Designing a nanobody against a dinitrogenase cofactor biosynthesis domain protein

The target is a dinitrogenase iron-molybdenum cofactor biosynthesis domain-containing protein from an unclassified Psychromonas, possibly just one domain of it.

Target sequence: MSYVIALTGGKLAPRFSKAEIFEFYNTQKRKIAVYKNPALDVSGCAGKRLLVNLLIERQCKTVIVRKIGENTLAKLLQASIQVQQGNTRHNIDQLLDDAILETNLLTDASQGVPKKCNGHTEHKGCKGHAG

Starting nanobody (VHH): QVQLVESGGGVVQAGGSLRLSCAASGSFSSIVILAWYRQAPGNVRRLVAAITARRGLTNYEDSVRGRFTISRDNAENTVSLQMNSLKPEDTAIYYCNVVEPLENPDEPPASWGQGTQVTVSS

Modelled complex:
């Protein structure tokens, strides 16, 4: 089981799905893997689902995010992945400590950022239809 | 680093089927996801389907769900894409790629192969 941090420029990424990399840490706060975000440069909802499947495949216990969309948060919670909202002013060690202590878990999809949509045609999935 | 070779593309009429194959060679132990992408002329490359290496979880672009099936042959380290009920909008160059950990966070992404052309005539 691992703790995962969404990072851009060495700091907690402003948006989960747009992070540059994901760093995986064990319970002793040692880095065990680094992945480039597989959803980058991939249009459509499939990219976000690919990212969720990476976290599942790598046995993510908790992912640490700043902001996360409602639909992506729902998918993570449905996969029994805990989502800790972190503070961008904290370093990695502090982010990991807070996640281990479960100080700010997001437990419902409505705590995610609503996706803006002109026309109101969104299903509870990704907005970006293929194409 | 993993090397990828796509095959199985061709010209087919609408409603037809094709099966794409991707052979992955090189270091396999780090691969966590194998995926197919496609790029139509004038468009960005998009994810079509993916499968996780150990658990076999699948992920499909909405426009292909129910028509395409991704599968992995663990013994051969290959990934296949069975494409049924093909439509003209499926016309694209199809690429496979993998998700694996970076040895260096600044390392560029894995290189793409040449791809395989799929052309669906109406």
């Amino acid at each position: 089981m691992s703790y995962v941090i969404a990072l851009t420029g060495g700091k907690l990424a402003p948006r989960f799905s747009k992070a540059e990399i994901f760093e995986f840490y064990n319970t002793q706060k040692r880095k065990i893997a680094v992945y480039k975000n597989p959803a980058l440069d991939v249009s459509g909802c499939a990219g976000k689902r690919l990212l969720v499947n990476l976290l599942i495949e790598r046995q993510c216990k908790t992912v640490i995010v700043r902001k996360i969309g409602e639909n992506t948060l729902a998918k993570l919670l449905q996969a029994s992945i805990q989502v800790q909202q972190g503070n961008t002013r904290h370093n990695i060690d502090q982010l990991l400590d807070d996640a281990i202590l479960e100080t700010n878990l997001l437990t419902d999809a409505s705590q995610g950022v609503p996706k803006k949509c002109n026309g109101h045609t969104e299903h509870k999935g990704c907005k970006g239809h293929a194409g | 680093q993993v090397q990828l070779v796509e095959s199985g593309g061709g010209v087919v009429q609408a409603g037809g089927s094709l099966r794409l194959s991707c052979a992955a060679s090189g270091s396999f132990s780090s691969i966590v996801i194998l995926a197919w992408y496609r790029q139509a002329p004038g468009n960005v490359r998009r994810l079509v389907a993916a499968i996780t290496a150990r658990r076999g979880l699948t992920n499909y672009e909405d426009s292909v769900r129910g028509r395409f099936t991704i599968s992995r042959d663990n013994a051969e380290n290959t990934v296949s894409l069975q494409m049924n009920s093909l439509k003209p909008e499926d016309t694209a160059i199809y690429y496979c790629n993998v998700v694996e950990p970076l040895e260096n966070p600044d390392e560029p992404p894995a290189s793409w192969g040449q791809g395989t052309q799929v052309t669906v005539s109406s």

Numbering runs sequentially along each chain, without an antibody scheme. The target site combines a helical face (A46, R49, L50, N53, L54, I56, E57, R58) with a strand (V34, Y35, K36) and nearby loops. The binder's CDR2 lies along the helix, CDR3 meets the strand, and CDR1 sits between them.

All structures and effects on binding here are computational predictions, not measurements. Replacements are always in the binder, and each variant is compared with the parent, the best design so far.

1. With R55K and L57N in CDR2, predicted binding is much weaker. K55 keeps the backbone hydrogen bond to target E57 but loses arginine's packing on target I56. Polar N57 gives up leucine's contacts with target N53 and I56. Uncovering I56 may be the cost, though the replacements cannot be separated.

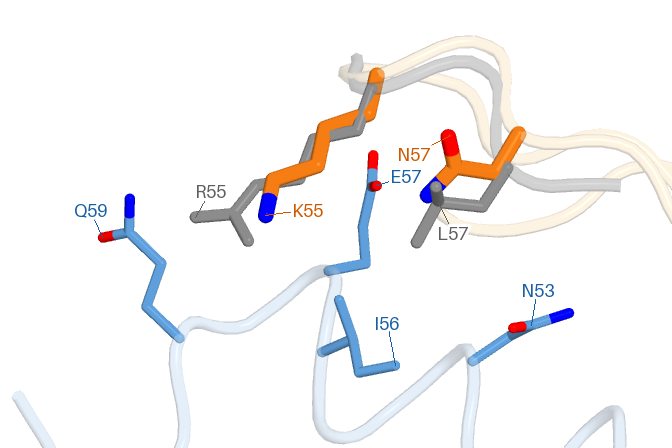
R55K and L57N near target N53, I56 and E57, with old side chains gray, new ones orange and target residues blue. These views use one predicted model apiece and draw its polar contacts as dashes; the text counts only contacts that most of the models share.

2. T52H in CDR2 is expected to reduce affinity sharply. The parent's threonine packs on target N53 and E57 and hydrogen-bonds to E57. With histidine, the binder cannot be placed reliably, suggesting that a ring fits poorly here.

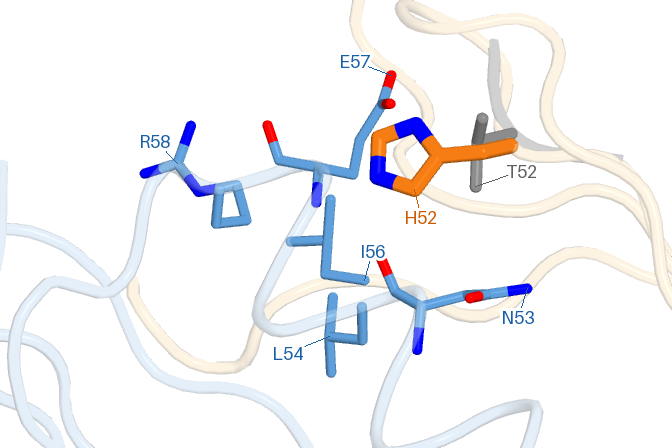
T52H laid onto the parent's pose, near target N53 and E57.

3. V32K in CDR1, together with T52Y, underperforms badly in silico. The parent's V32 nestles against target Y35, E57 and R58, and the variant has no dependable bound arrangement. A charge in that niche, bulk at 52, or both could be responsible.

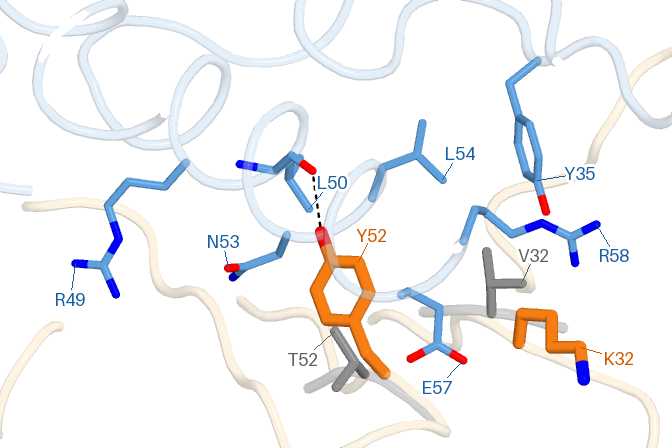
V32K and T52Y near target Y35, N53, E57 and R58.

4. For L57R, predicted binding is reduced. Arginine only grazes target N53 and I56, where leucine packs, and neighboring binder R55 also loses I56. This patch seems to suit a compact hydrophobic group better than a long charged one.

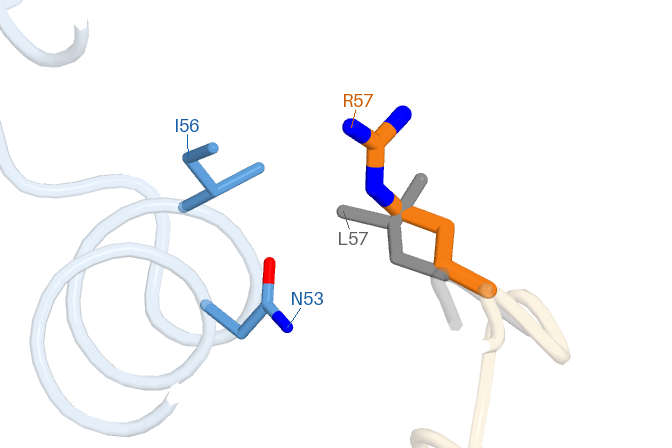
L57R beside target N53 and I56.

5. Combining T52R and R55M makes predicted binding far weaker. The parent's contacts from these positions to target N53, I56 and E57 give way to an uncertain placement. Arginine could in principle pair with E57, but may be too large at 52; methionine's share is unknown.

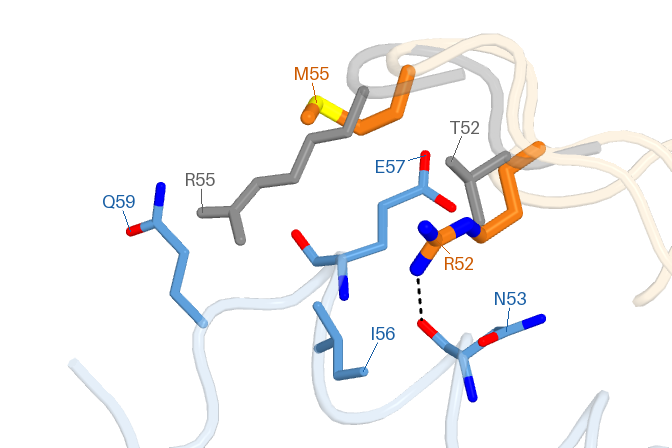
T52R and R55M near target N53, I56 and E57.

6. L102Y in CDR3 is expected to reduce affinity. Tyrosine keeps the backbone hydrogen bond to target V34 and the packing on V34 and K36, and adds Y35. However, binder N59, Y60 and D62 lose polar links to target A46 and R49, so the ring may be accommodated at the far end's expense.

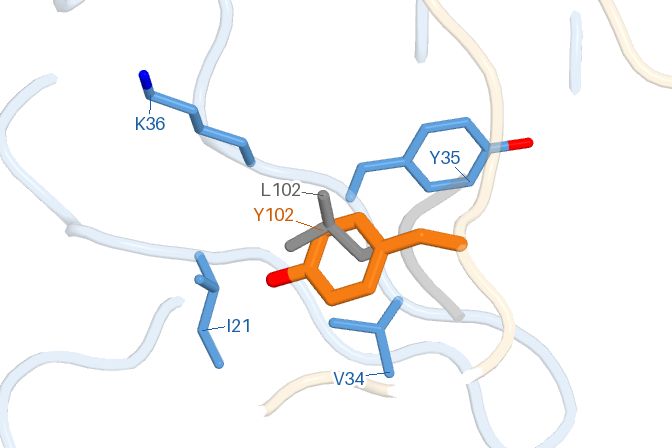
L102Y against target V34, Y35 and K36.

7. With A53S in CDR2 and V99L in CDR3, predicted binding is improved. Serine adds a side-chain hydrogen bond to target E57 alongside the backbone one. Where valine packs on target Y35, leucine also covers P38 and L54. Either the polar or the hydrophobic change may help, and both pass into the new parent.

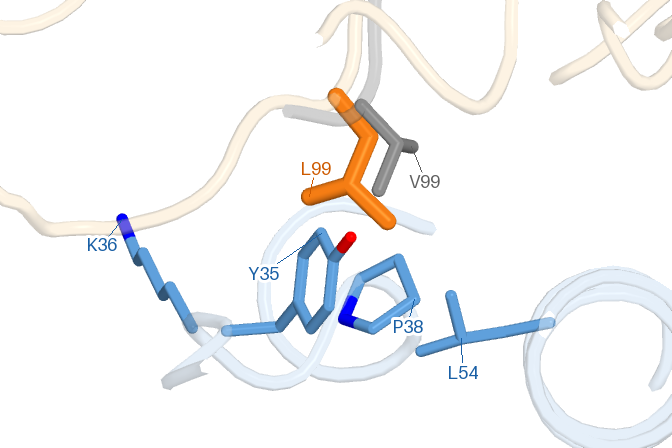
V99L among target Y35, P38 and L54.

8. L102D underperforms by a wide margin in silico. The backbone bond to target V34 survives, but packing on V34 and K36 disappears and the binder shifts. Aspartate forms no salt bridge with K36, whose hydrocarbon stem appears to be the useful surface for this position.

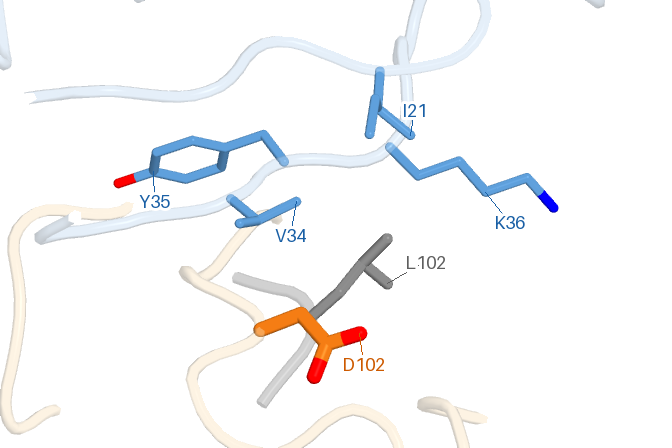
L102D beside target V34 and K36.

9. T52S gives weaker predicted binding. Serine still hydrogen-bonds to target E57 but no longer packs on target N53. Threonine's methyl group probably fills space that a hydroxyl alone leaves empty.

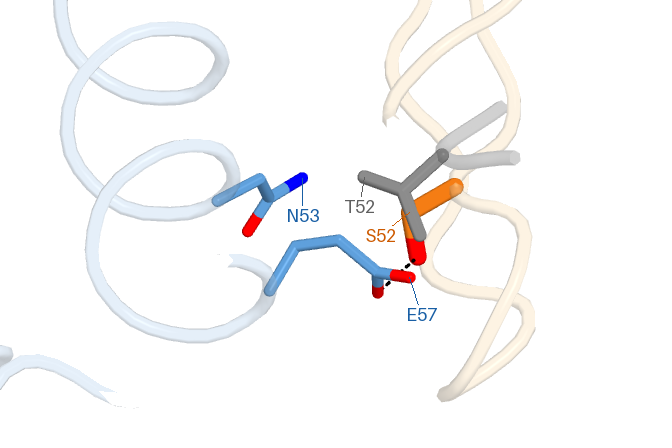
T52S beside target N53 and E57.

10. G56K in CDR2, paired with L99F, is expected to reduce affinity. Neither glycine nor lysine at 56 touches the target consistently. Phenylalanine keeps target P38 but loses Y35 and L54, and binder S53 loses its side-chain bond to target E57. The ring may fit poorly, although losing glycine's flexibility could also matter.

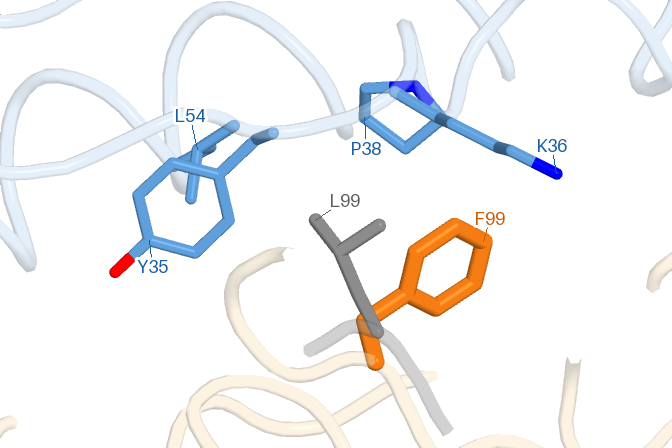
L99F near target Y35, P38 and L54.

11. For T52Y with L99V, predicted binding is greatly reduced. Valine here retains the contacts with target Y35, P38 and L54, so these do not strictly require leucine. Tyrosine hydrogen-bonds to target N53 instead of E57, while binder S53 loses its side-chain bond to E57 and binder L57 leaves N53. Crowding at 52 is plausible, though not isolated.

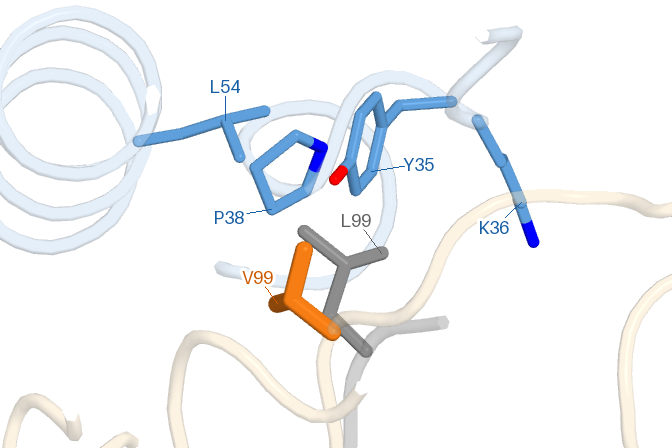
L99V near target Y35, P38 and L54.

12. L102I and P109G, both in CDR3, together outperform the parent in silico. Isoleucine preserves leucine's contacts with target V34 and K36. Glycine brushes K36, where proline has no lasting contact, and binder E107 gains a backbone hydrogen bond to that lysine. A more flexible loop may settle better, but the credit cannot be divided. Both are carried forward.

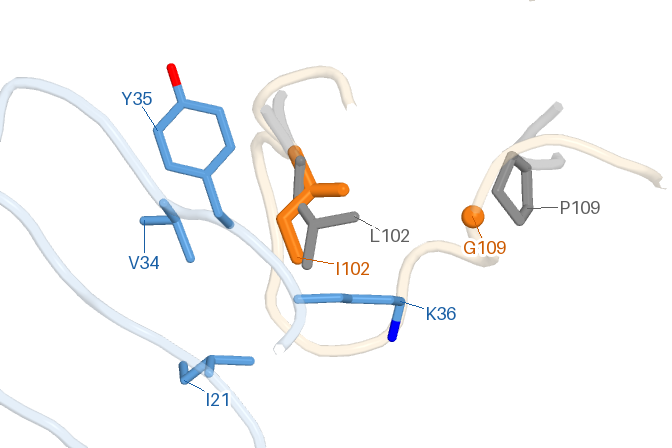
L102I and P109G near target V34, Y35 and K36.

13. R55L is expected to enhance affinity. Like arginine, leucine packs on target I56 and E57 and bonds to E57 through its backbone, while binder R54 gains packing on target Q59. A compact nonpolar side chain may cover this surface more cheaply than a flexible charged one. This variant becomes the parent.

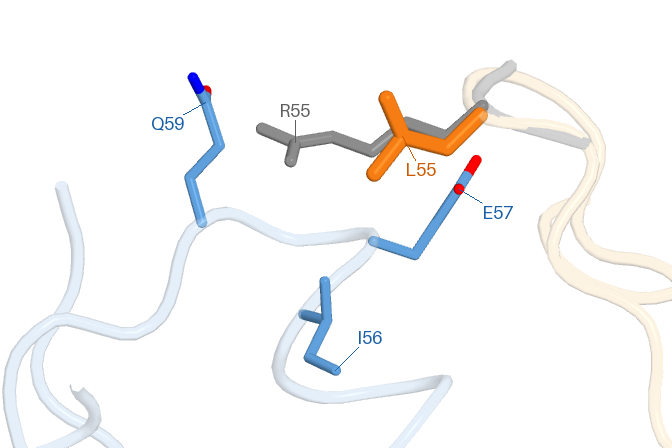
R55L beside target I56, E57 and Q59.

14. With N59D in CDR2 and E100A in CDR3, predicted binding is essentially unchanged. Aspartate trades asparagine's hydrogen bonds to target A46 and R49 for a salt bridge with R49, but binder Y60 and D62 lose their links to that arginine. The changes may cancel. Position 100 only skims target V34 and Y35 either way, and the parent stays.

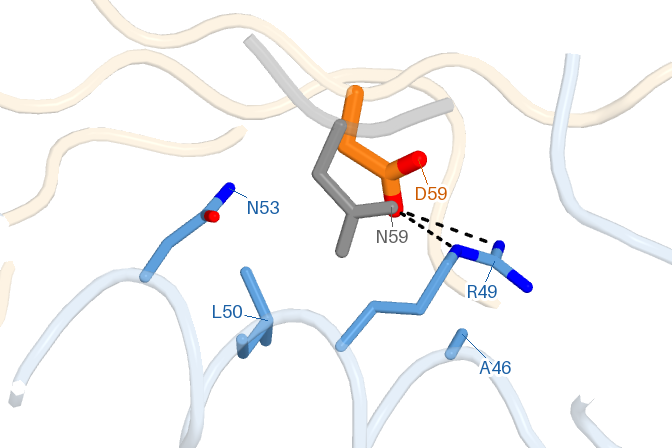
N59D near target A46 and R49.

15. L55F with L57F makes predicted binding much weaker. F55 leaves target I56 and touches Q59, while F57 keeps I56 but loses target N53. Binder R54 also loses its bond to the backbone of target E57. Hydrophobicity alone seems insufficient, and one or both rings may be the wrong shape.

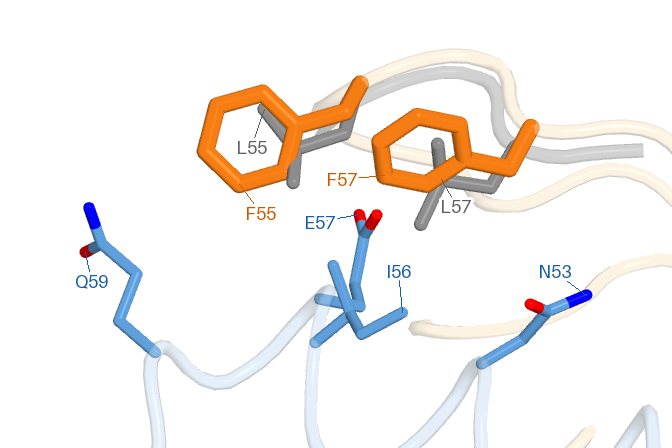
L55F and L57F near target N53, I56, E57 and Q59.

16. E107D in CDR3 performs about like the parent in silico and is not kept. Both residues hydrogen-bond to target K36 through their backbone, which probably explains why shortening the side chain matters little.

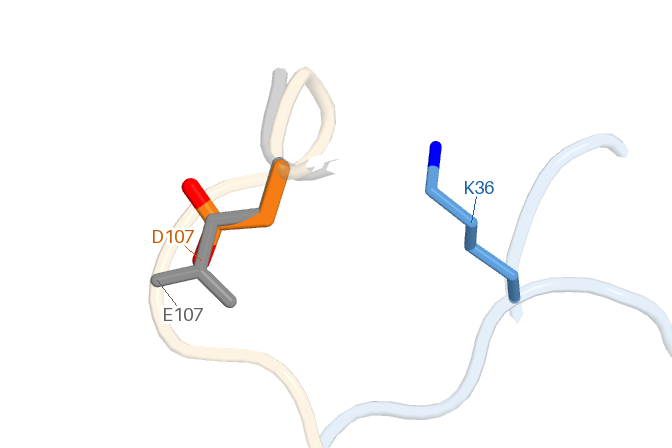
E107D beside target K36.

17. A50W in CDR2 is expected to reduce affinity greatly. Alanine makes only glancing contact with target L50, whereas tryptophan packs on R49, L50 and N53. Yet binder V32, L55 and N59 lose contacts with target L54, E57 and A46, respectively. The large ring may act as a wedge.

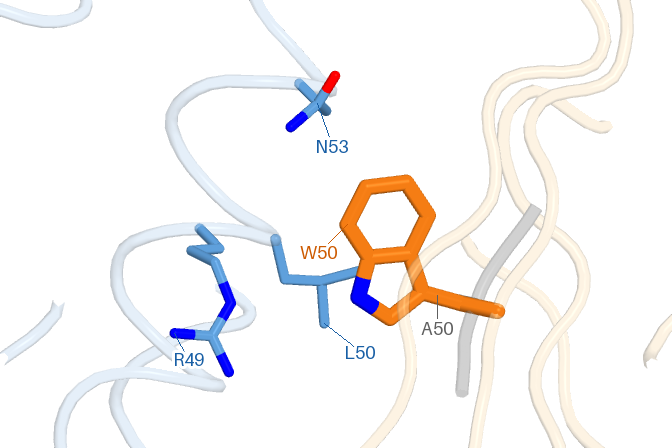
A50W against target R49, L50 and N53.

18. N59S with G109S leaves predicted binding about the same. S59 keeps the bond to the backbone of target A46 but only packs on R49, and S109 packs on target K36. Binder Y60 and D62 lose their links to R49, and binder P105 its backbone bond to K36, with no evident net cost. The parent is retained.

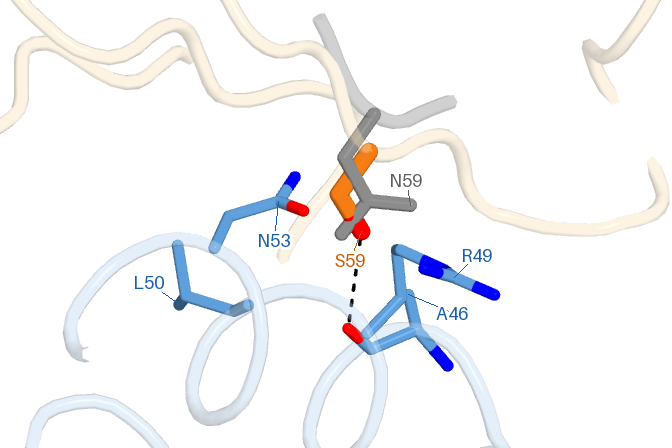
N59S near target A46 and R49.

The best design is variant 13, carrying A53S, R55L, V99L, L102I and P109G. Its predicted binding is far stronger than the starting nanobody's, and its interface is modelled with confidence.

Final sequence: QVQLVESGGGVVQAGGSLRLSCAASGSFSSIVILAWYRQAPGNVRRLVAAITSRLGLTNYEDSVRGRFTISRDNAENTVSLQMNSLKPEDTAIYYCNVLEPIENPDEPGASWGQGTQVTVSS

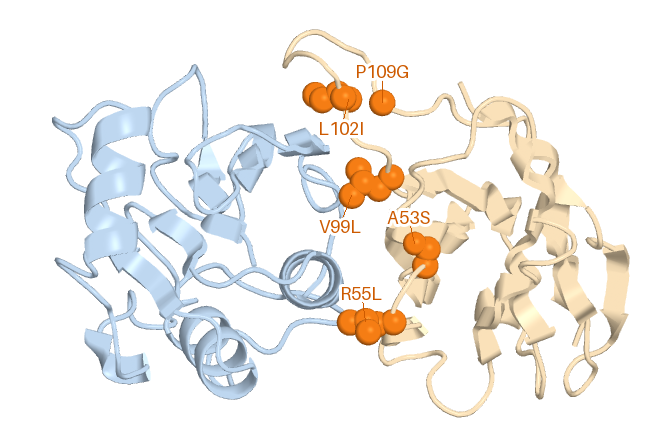
The final complex, with the target pale blue, the binder pale orange and side chains that differ from the start as orange spheres.

On the helix, the predictions favor a CDR2 that surrounds target E57 with backbone hydrogen bonds from binder 53 to 55. Threonine suits binder 52, supplying both a hydroxyl and a methyl, and leucines at 55 and 57 cover target I56. Serine at 53 is compatible, although its side-chain bond does not persist in the final model. Binder V32 and I33 provide nonpolar cover for target Y35, L50 and L54.

On the strand, the predictions favor aliphatic side chains: leucine at binder 99 for target Y35, P38 and L54, and isoleucine or leucine at 102 for target V34 and K36. CDR3 backbone bonds complete this edge, with small residues accepted at 109. Binder 59, 100 and 107 appear tolerant of the replacements tried.

The predictions argue against bulk at binder 50 and 52, against arginine at 57 and against aspartate at 102. Every variant introducing an aromatic ring underperforms in silico, even when the ring gains contacts, so close fit appears to matter more than size.